# Covering a hydrophobic surface on FdhD with a minibinder

How does a small protein cover a patch of greasy side chains while also satisfying the polar backbone of a β-strand that runs through it? That is the problem at this site on our target, the bacterial formate dehydrogenase accessory sulfurtransferase FdhD. Every structure and binding effect we discuss is computed, and none is measured.

The target sequence: EDIGRHNALDKLIGALLRQRIETQGGLAIVTSRCSLELIQKVLRAGLQTLVSLSAPTGLALQWARKHNLNLIHLPKHSAPRVFSPAAES

The starting binder: MSEIEEILKAFEEARKKMSKKKKKNGSDFSFFSEIAKFFLSLFSKKRKLKIIIGGDAIIIIPEKEEQ

Backbone model:
Amino acid sequence: EDIGRHNALDKLIGALLRQRIETQGGLAIVTSRCSLELIQKVLRAGLQTLVSLSAPTGLALQWARKHNLNLIHLPKHSAPRVFSPAAES
Amino acid sequence: MSEIEEILKAFEEARKKMSKKKKKNGSDFSFFSEIAKFFLSLFSKKRKLKIIIGGDAIIIIPEKEEQ
Repeated sequence: EDIGRHNALDKLIGALLRQRIETQGGLAIVTSRCSLELIQKVLRAGLQTLVSLSAPTGLALQWARKHNLNLIHLPKHSAPRVFSPAAES
Repeated sequence: MSEIEEILKAFEEARKKMSKKKKKNGSDFSFFSEIAKFFLSLFSKKRKLKIIIGGDAIIIIPEKEEQ
């Protein structure tokens, strides 16, 4: 199920926090669903970019843009799409 | 912004390699692995990276220049 797919990310983030590793400029690449929960975890970890193989939900996208998280959707069969920041303002 | 452009270029090249393969494993893990290898190749030439891999997630952190 989708809930179980976040366990690897949680362990990685926990290790970074315990070791006080600076995460600025870092990115996470995940295969799990790009939900609001995932966005919040990535932001809490101090990462600046999330690359997901799944399209973000509308709420996840809104949150990523509000908090200046770079969000890239990398579909298996098409070109990657930058969802955050917005393409042109 | 150039950092995002480098990331997009790396993913585009990795995706092209995957789309040209005749063998279809159908596994996201294979695609994921190829992307990770490509990132290592591109980014390690420019900057020292800390890369942490765990199952379905990869975290890549550029280390600051010593200067």

In the starting model, Ile58 and Ile60 in the binder's second strand form backbone hydrogen bonds with target Ile29 and Leu27. The binder's strands also lie against a target helix bearing Ala8, Leu9, Leu12 and Leu16, while its two helices cover the target's sheet and the loop from Leu74 to Pro80. This design is our current lead, and each step is judged against whichever design leads at that point.

## Step 1: p.Glu12Asp + p.Arg15Lys + p.Ile52Leu + p.Asp56Glu

These four conservative substitutions leave predicted affinity about level. In the binder's first helix, Asp12 only brushes the target, as glutamate does, and Lys15 keeps the hydrogen bond to the backbone of target Ser78 while adding one to Pro75. Binder positions 52 and 56 keep their partners, but Ile7 and Phe11 lose some packing. Gains and losses may cancel, and we keep the starting design.

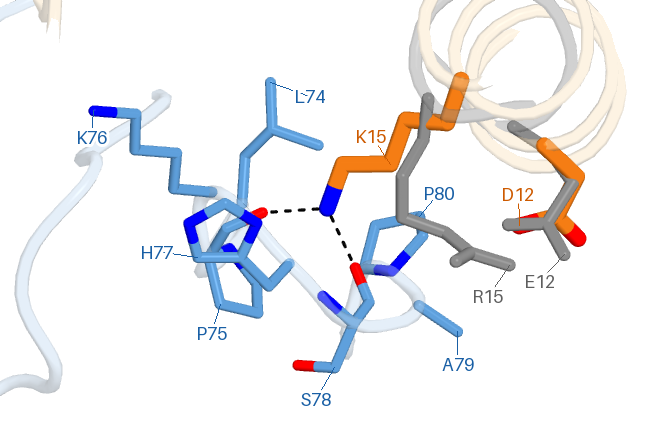
Here are p.Arg15Lys + p.Glu12Asp beside target Leu74 to Pro80, with old side chains gray, new ones orange and target residues blue. The close-ups each come from a single predicted structure, whose polar contacts are dashed; only those that persist from model to model count as bonds in the text.

## Step 2: p.Ile4Ala + p.Arg15Gln + p.Ala36Val + p.Ile52Phe

With this set, predicted affinity rises. Although smaller, binder Ala4 reaches target Ile72 and Val82 as well as Asn70, perhaps because the first helix settles closer. On the binder's first strand, Phe52 keeps target Leu16 and trades Leu12 for Ile21. Binder Gln15 gives up the hydrogen bond to target Ser78, and Val36 grazes target Ile29. We cannot apportion the credit, and all four enter the current lead.

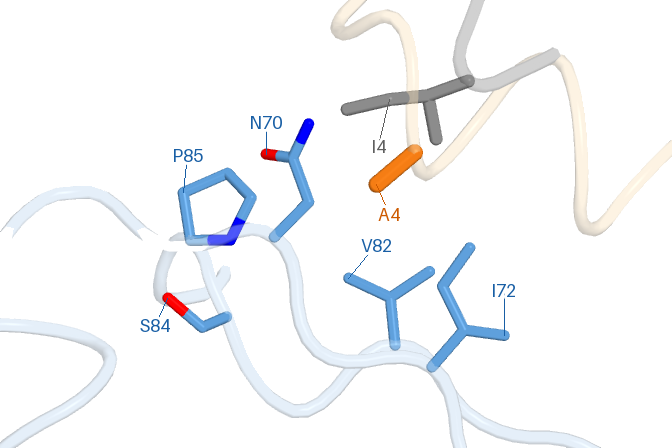
The p.Ile4Ala site is shown with target Asn70, Ile72 and Val82.

## Step 3: p.Ile59Glu

Predicted affinity falls sharply with p.Ile59Glu. From the binder's second strand, Ile59 nestles among target Leu9, Leu12, Leu16, Ala28 and Leu47. With glutamate, the binder cannot be placed reliably at all. The likely reason is the cost of stripping water from a carboxylate and offering it only hydrocarbon in return. Isoleucine stays.

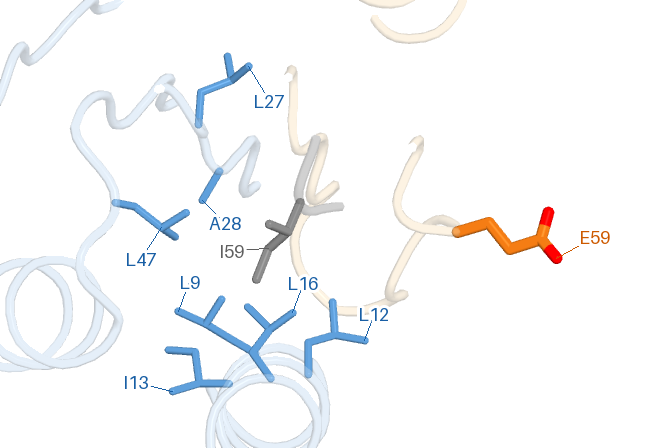
The p.Ile59Glu variant is laid onto the earlier pose, among target Leu9, Leu12, Leu16 and Leu47.

## Step 4: p.Phe32Val + p.Ile58Ala

Shrink these two side chains and predicted affinity falls. Phe32, in the binder's second helix, rests on target Ile29, Thr31 and Leu53, whereas valine only skims the first two. Binder Ala58 retains the backbone hydrogen bond to target Ile29. Lost hydrophobic bulk is a plausible cause, though either substitution could be responsible, and we take neither.

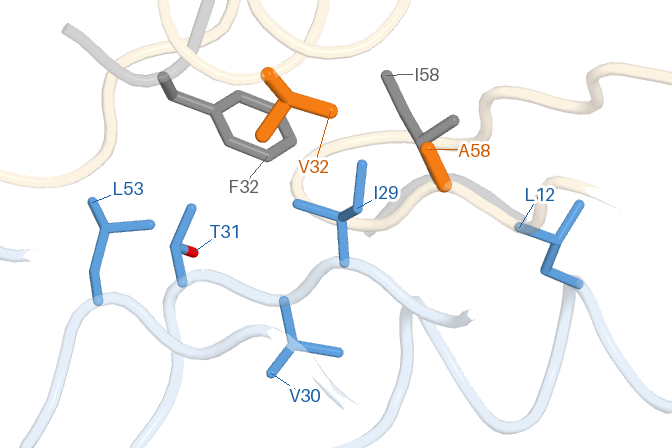
We see p.Ile58Ala + p.Phe32Val around target Ile29, Thr31 and Leu53.

## Step 5: p.Ile35Glu + p.Ile58Met

This pair also brings a fall in predicted affinity. Binder Ile35 lies against target Ile29, Leu53 and Leu74, a nonpolar surface where glutamate finds no lasting partner. Its helical neighbour Phe31 loses target Leu53 and Leu74 too. Binder Met58 keeps its backbone bond and adds packing against target Ile29, apparently too little to compensate. The current lead stands.

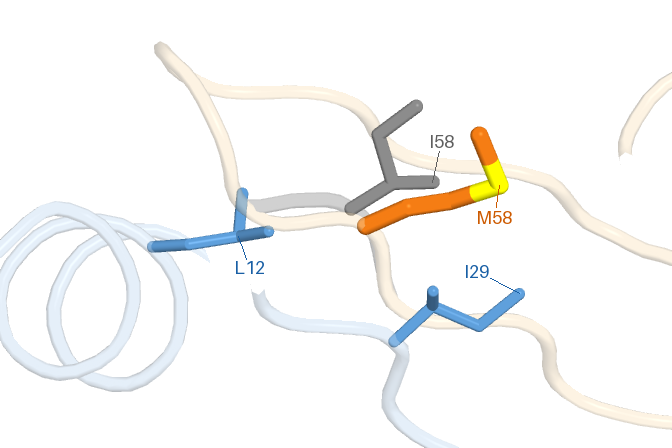
Target Leu12 and Ile29 appear beside p.Ile58Met.

## Step 6: p.Phe31Val

On its own, p.Phe31Val makes predicted affinity fall. The ring extends from the binder's second helix to target Leu53, Leu74, Pro75 and Lys76, and valine holds none of them steadily. Contacts shift elsewhere too, but the simplest reading is that a short, branched side chain cannot span the gap between the target's sheet and loop. We retain phenylalanine.

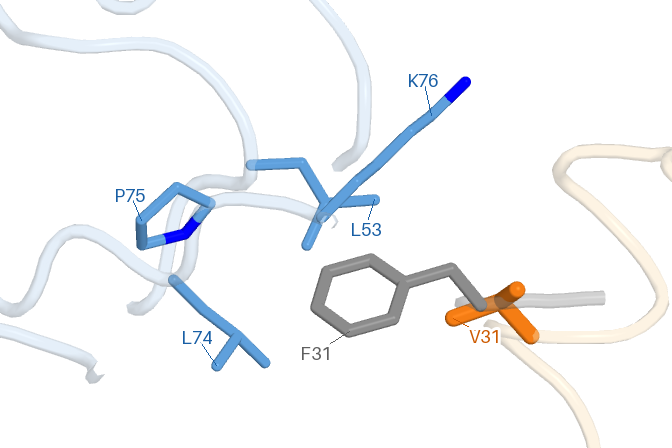
This view places p.Phe31Val among target Leu53, Leu74, Pro75 and Lys76.

## Step 7: p.Phe32Leu + p.Val36Asp

Predicted affinity falls for this combination, so we leave it behind. Binder Leu32 loses the ring's contacts with target Ile29, Thr31 and Leu53 and instead brushes Val82, which suggests a shifted pose. Binder Asp36 loses valine's light touch on target Ile29. The missing ring could matter, as could a charged residue that is poorly suited to helices.

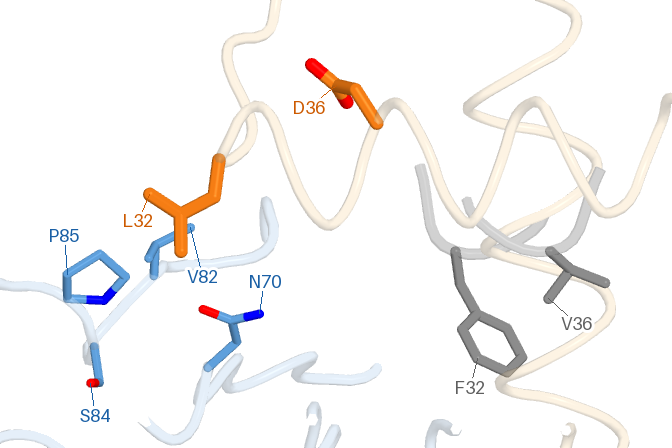
For p.Phe32Leu + p.Val36Asp, the old binder is laid onto the new pose near target Asn70, Val82, Ser84 and Pro85.

## Step 8: p.Asn25Glu + p.Ala57Lys

Here predicted affinity falls steeply, and both substitutions are dropped. In the current lead, binder loop residue Asn25 scarcely meets target Lys76, while Ala57 tucks against Ala8 and Leu9 of the target helix. The variant gives no dependable pose to inspect. A long, charged lysine in alanine's small space is the likelier culprit, but it is not tested alone.

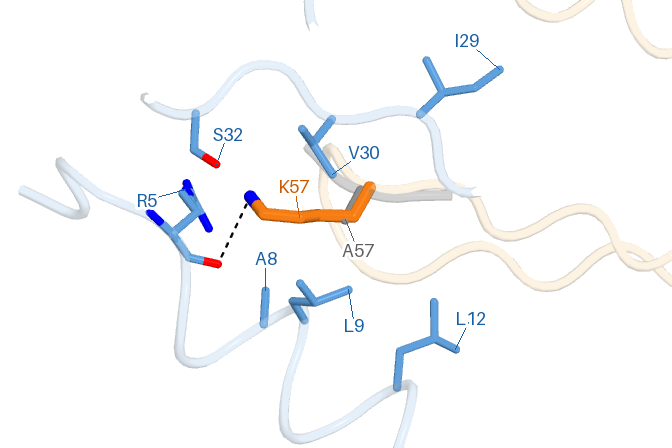
The p.Ala57Lys site is drawn with target Arg5, Ala8, Leu9 and Leu12.

## Step 9: p.Glu12Arg + p.Phe39Glu

A large fall in predicted affinity follows these two. Binder position 12 contacts target Pro80 with either charge. But Phe39, in the binder's second helix, covers target Leu27, Ile29, Val51 and Leu74, and glutamate keeps no stable contact there. Uncovering that hydrophobic patch probably explains much of the loss. The current lead is unchanged.

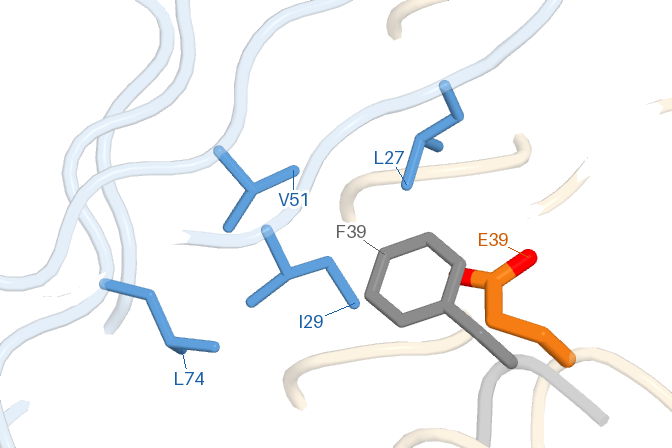
Target Leu27, Ile29, Val51 and Leu74 surround p.Phe39Glu.

## Step 10: p.Phe31Ile + p.Phe39Ile

When both rings become isoleucine, predicted affinity falls. Binder position 31 lets go of target Leu53 and the Leu74 to Lys76 stretch, and position 39 lets go of target Leu27, Ile29, Val51 and Leu74. Isoleucine is thoroughly hydrophobic, so reach and shape seem to matter as well as greasiness. Both rings stay.

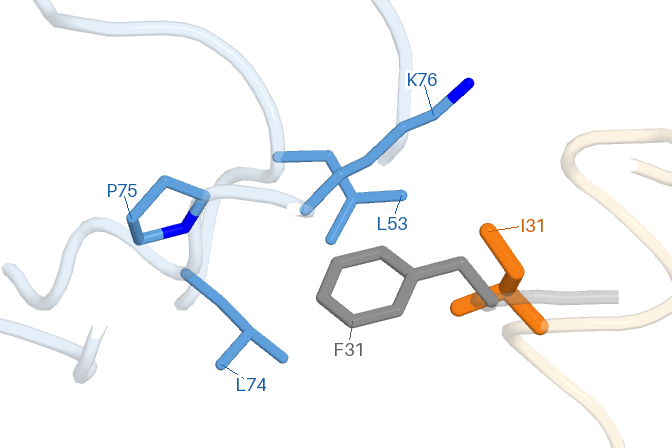
Here p.Phe31Ile is shown with target Leu53 and Leu74 to Lys76.

## Step 11: p.Ala57Leu + p.Ile58Leu

With these two leucines, predicted affinity falls a long way. Binder Leu57 keeps target Leu9 but exchanges Ala8 for Val30, while Leu58 keeps its backbone bond and gains packing on target Ile29. The contacts alone hardly explain so large a loss. Crowding at binder position 57 would fit both this result and the lysine variant, though neither isolates it. We discard the pair.

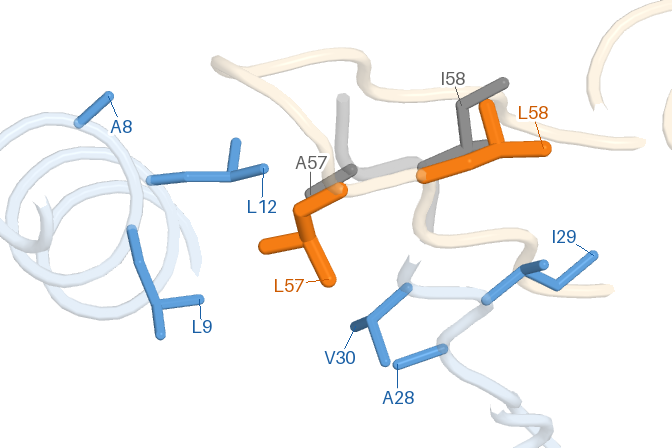
We see p.Ala57Leu + p.Ile58Leu beside target Ala8, Leu9, Ile29 and Val30.

## Step 12: p.Phe39Leu + p.Gly54Ser

Predicted affinity falls with this pair, and neither is kept. Of the ring's partners on the target, binder Leu39 retains only a glancing contact with Ile29. In the binder's first strand, Ser54 presses on target Leu12, which glycine only grazes. Glutamate, isoleucine and leucine all lose packing at binder position 39, suggesting a need for the ring, although each comes with another substitution.

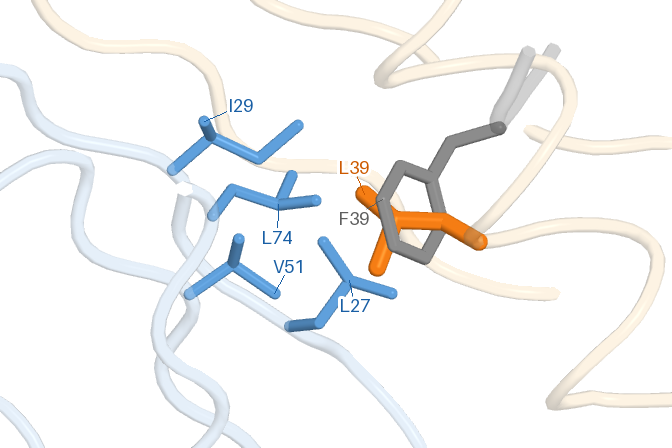
The p.Phe39Leu site is shown with target Leu27, Ile29, Val51 and Leu74.

## Step 13: p.Lys24Gly + p.Phe31Tyr

Predicted affinity rises, and both substitutions join the current lead. Binder Tyr31 preserves the ring's packing on target Leu53, Leu74, Pro75 and Lys76, and adds hydrogen bonds to the backbone of Leu74 and Pro75. A hydroxyl suits a loop whose backbone groups are available for bonding. Binder loop position 24 makes no lasting contact before or after, so tyrosine is the likelier contributor, though glycine could help indirectly.

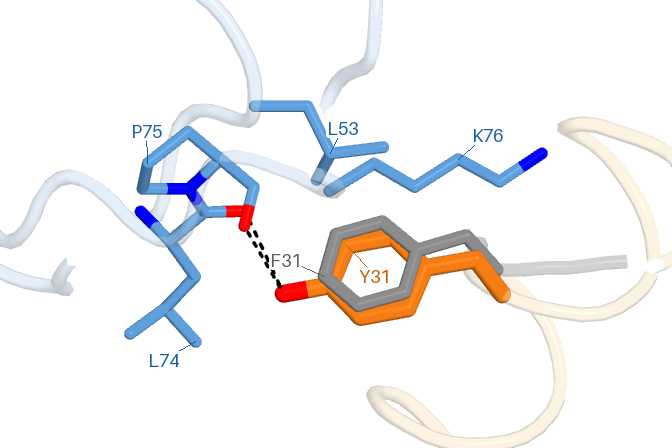
Target Leu53, Leu74, Pro75 and Lys76 frame p.Phe31Tyr.

## Step 14: p.Asp56Ala + p.Ile59Phe

Together these leave predicted affinity essentially unchanged. Binder Ala56 keeps the backbone bond to target Thr31 but loses aspartate's additional hydrogen bond and packing. Binder Phe59 keeps isoleucine's partners and adds target Ile13, while its neighbours Ala57 and Ile61 lose some packing. The pocket appears to tolerate a larger hydrophobe, but with no net gain we keep the current lead.

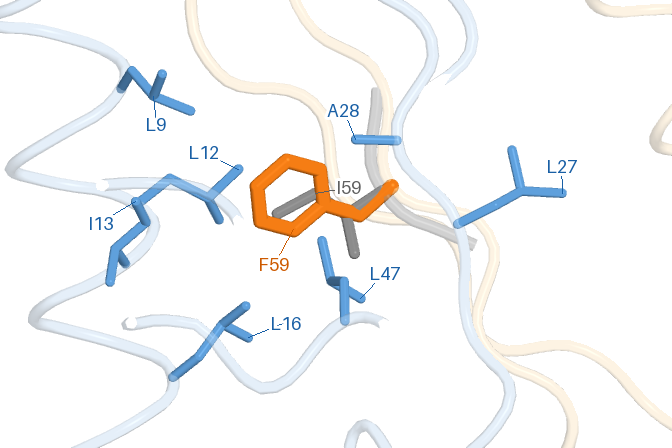
This view shows p.Ile59Phe among target Leu9, Leu12, Ile13, Leu16 and Leu47.

## Step 15: p.Val36Ser

The single substitution p.Val36Ser gives a rise in predicted affinity and is carried forward. Serine, like valine, only grazes target Ile29, so the local contact does not explain it. Elsewhere, binder Ile7 gains target Thr49 and binder Phe11 gains target Ile29 and Val51, while some contacts near the binder's amino terminus disappear. The helices may be settling differently.

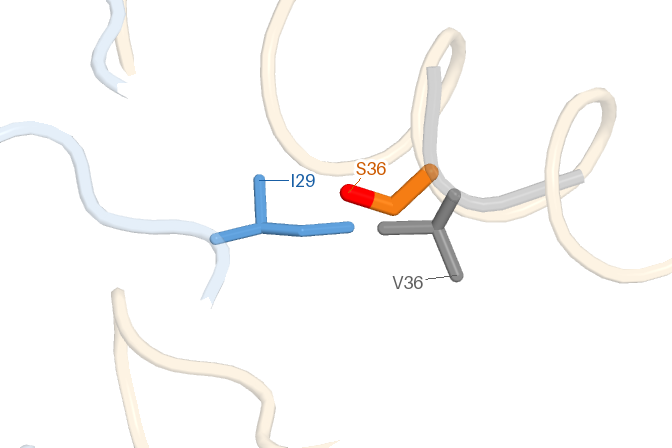
Here p.Val36Ser appears next to target Ile29.

## Step 16: p.Gly26Leu + p.Ile61Val

Predicted affinity rises with this pair, which becomes part of the current lead. Binder loop position 26 keeps its backbone hydrogen bond to target Lys76. On the binder's second strand, Val61 swaps packing against target Leu16 and Thr23 for light contacts with Ile21 to Thr23, Gly26 and Leu47. Binder Ile59 now reaches target Ile13, hinting at a better seated strand, but the cause remains uncertain.

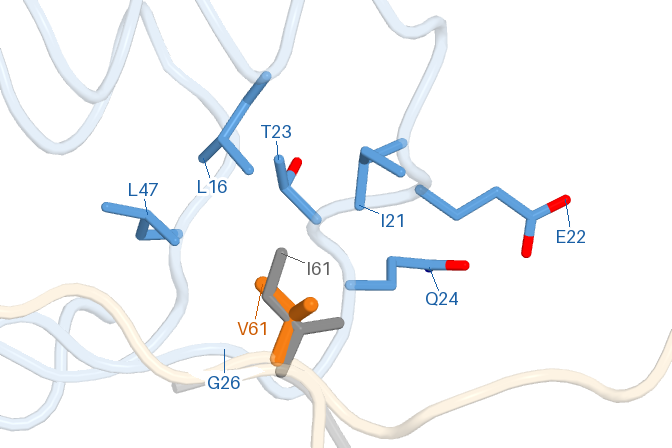
The p.Ile61Val site is drawn with target Leu16, Ile21, Thr23 and Leu47.

## Step 17: p.Phe32Val

Tested alone, p.Phe32Val makes predicted affinity fall. Valine still meets target Ile29, Thr31 and Leu53 but loses Val30, and binder Phe39 slips off target Ile29. Similar partners need not mean equally good packing, and the broad ring probably covers this strand more fully. We keep phenylalanine.

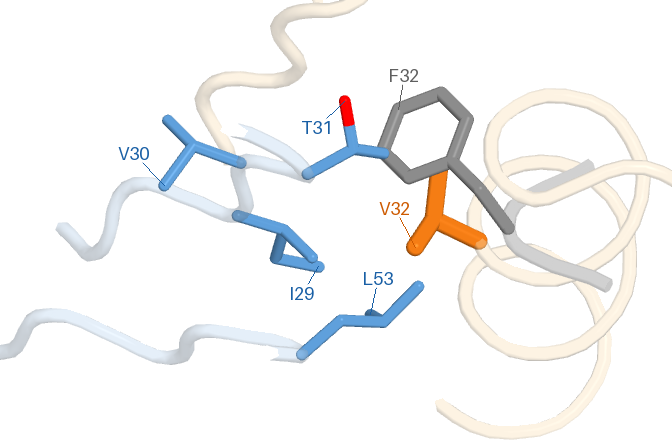
Target Ile29, Val30, Thr31 and Leu53 are shown around p.Phe32Val.

## The resulting design

The best design overall comes from step 16, with predicted affinity far above the start and a confidently modelled interface. Relative to the start, it carries p.Ile4Ala + p.Arg15Gln + p.Lys24Gly + p.Gly26Leu + p.Phe31Tyr + p.Ala36Ser + p.Ile52Phe + p.Ile61Val.

Its sequence: MSEAEEILKAFEEAQKKMSKKKKGNLSDFSYFSEISKFFLSLFSKKRKLKIFIGGDAIIIVPEKEEQ

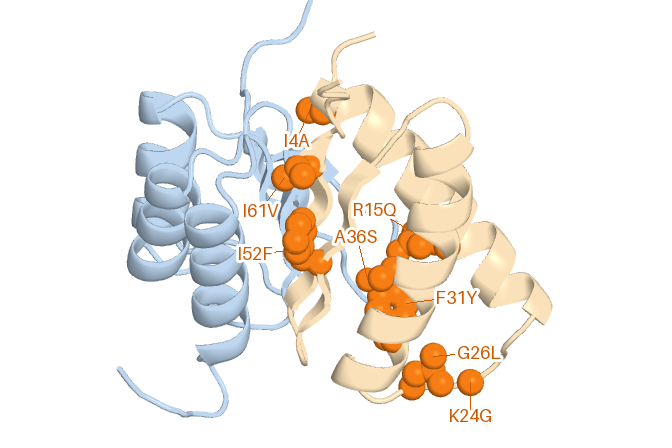
The whole final complex shows the target in pale blue, the binder in pale orange and side chains that differ from the start as orange spheres.

## What this target wants from a binder

The predictions favor a binder strand that pairs through positions 58 and 60 with the backbone of target Ile29 and Leu27. Facing the target helix, they favor a small alanine at binder position 57 and a substantial hydrophobe at 59, either isoleucine or apparently phenylalanine.

On the binder's second helix, they favor aromatic rings: phenylalanines at 32 and 39 to cover the target's sheet, and tyrosine at 31 to pack against its loop and hydrogen-bond to the backbone. Position 35 seems best left hydrophobic, while at the marginal position 36, serine is preferred to valine.

What should we avoid? The predictions argue against charge at binder position 59, and probably at 35 and 39, against bulk at 57, and against trading the second helix's interface rings for smaller aliphatic side chains.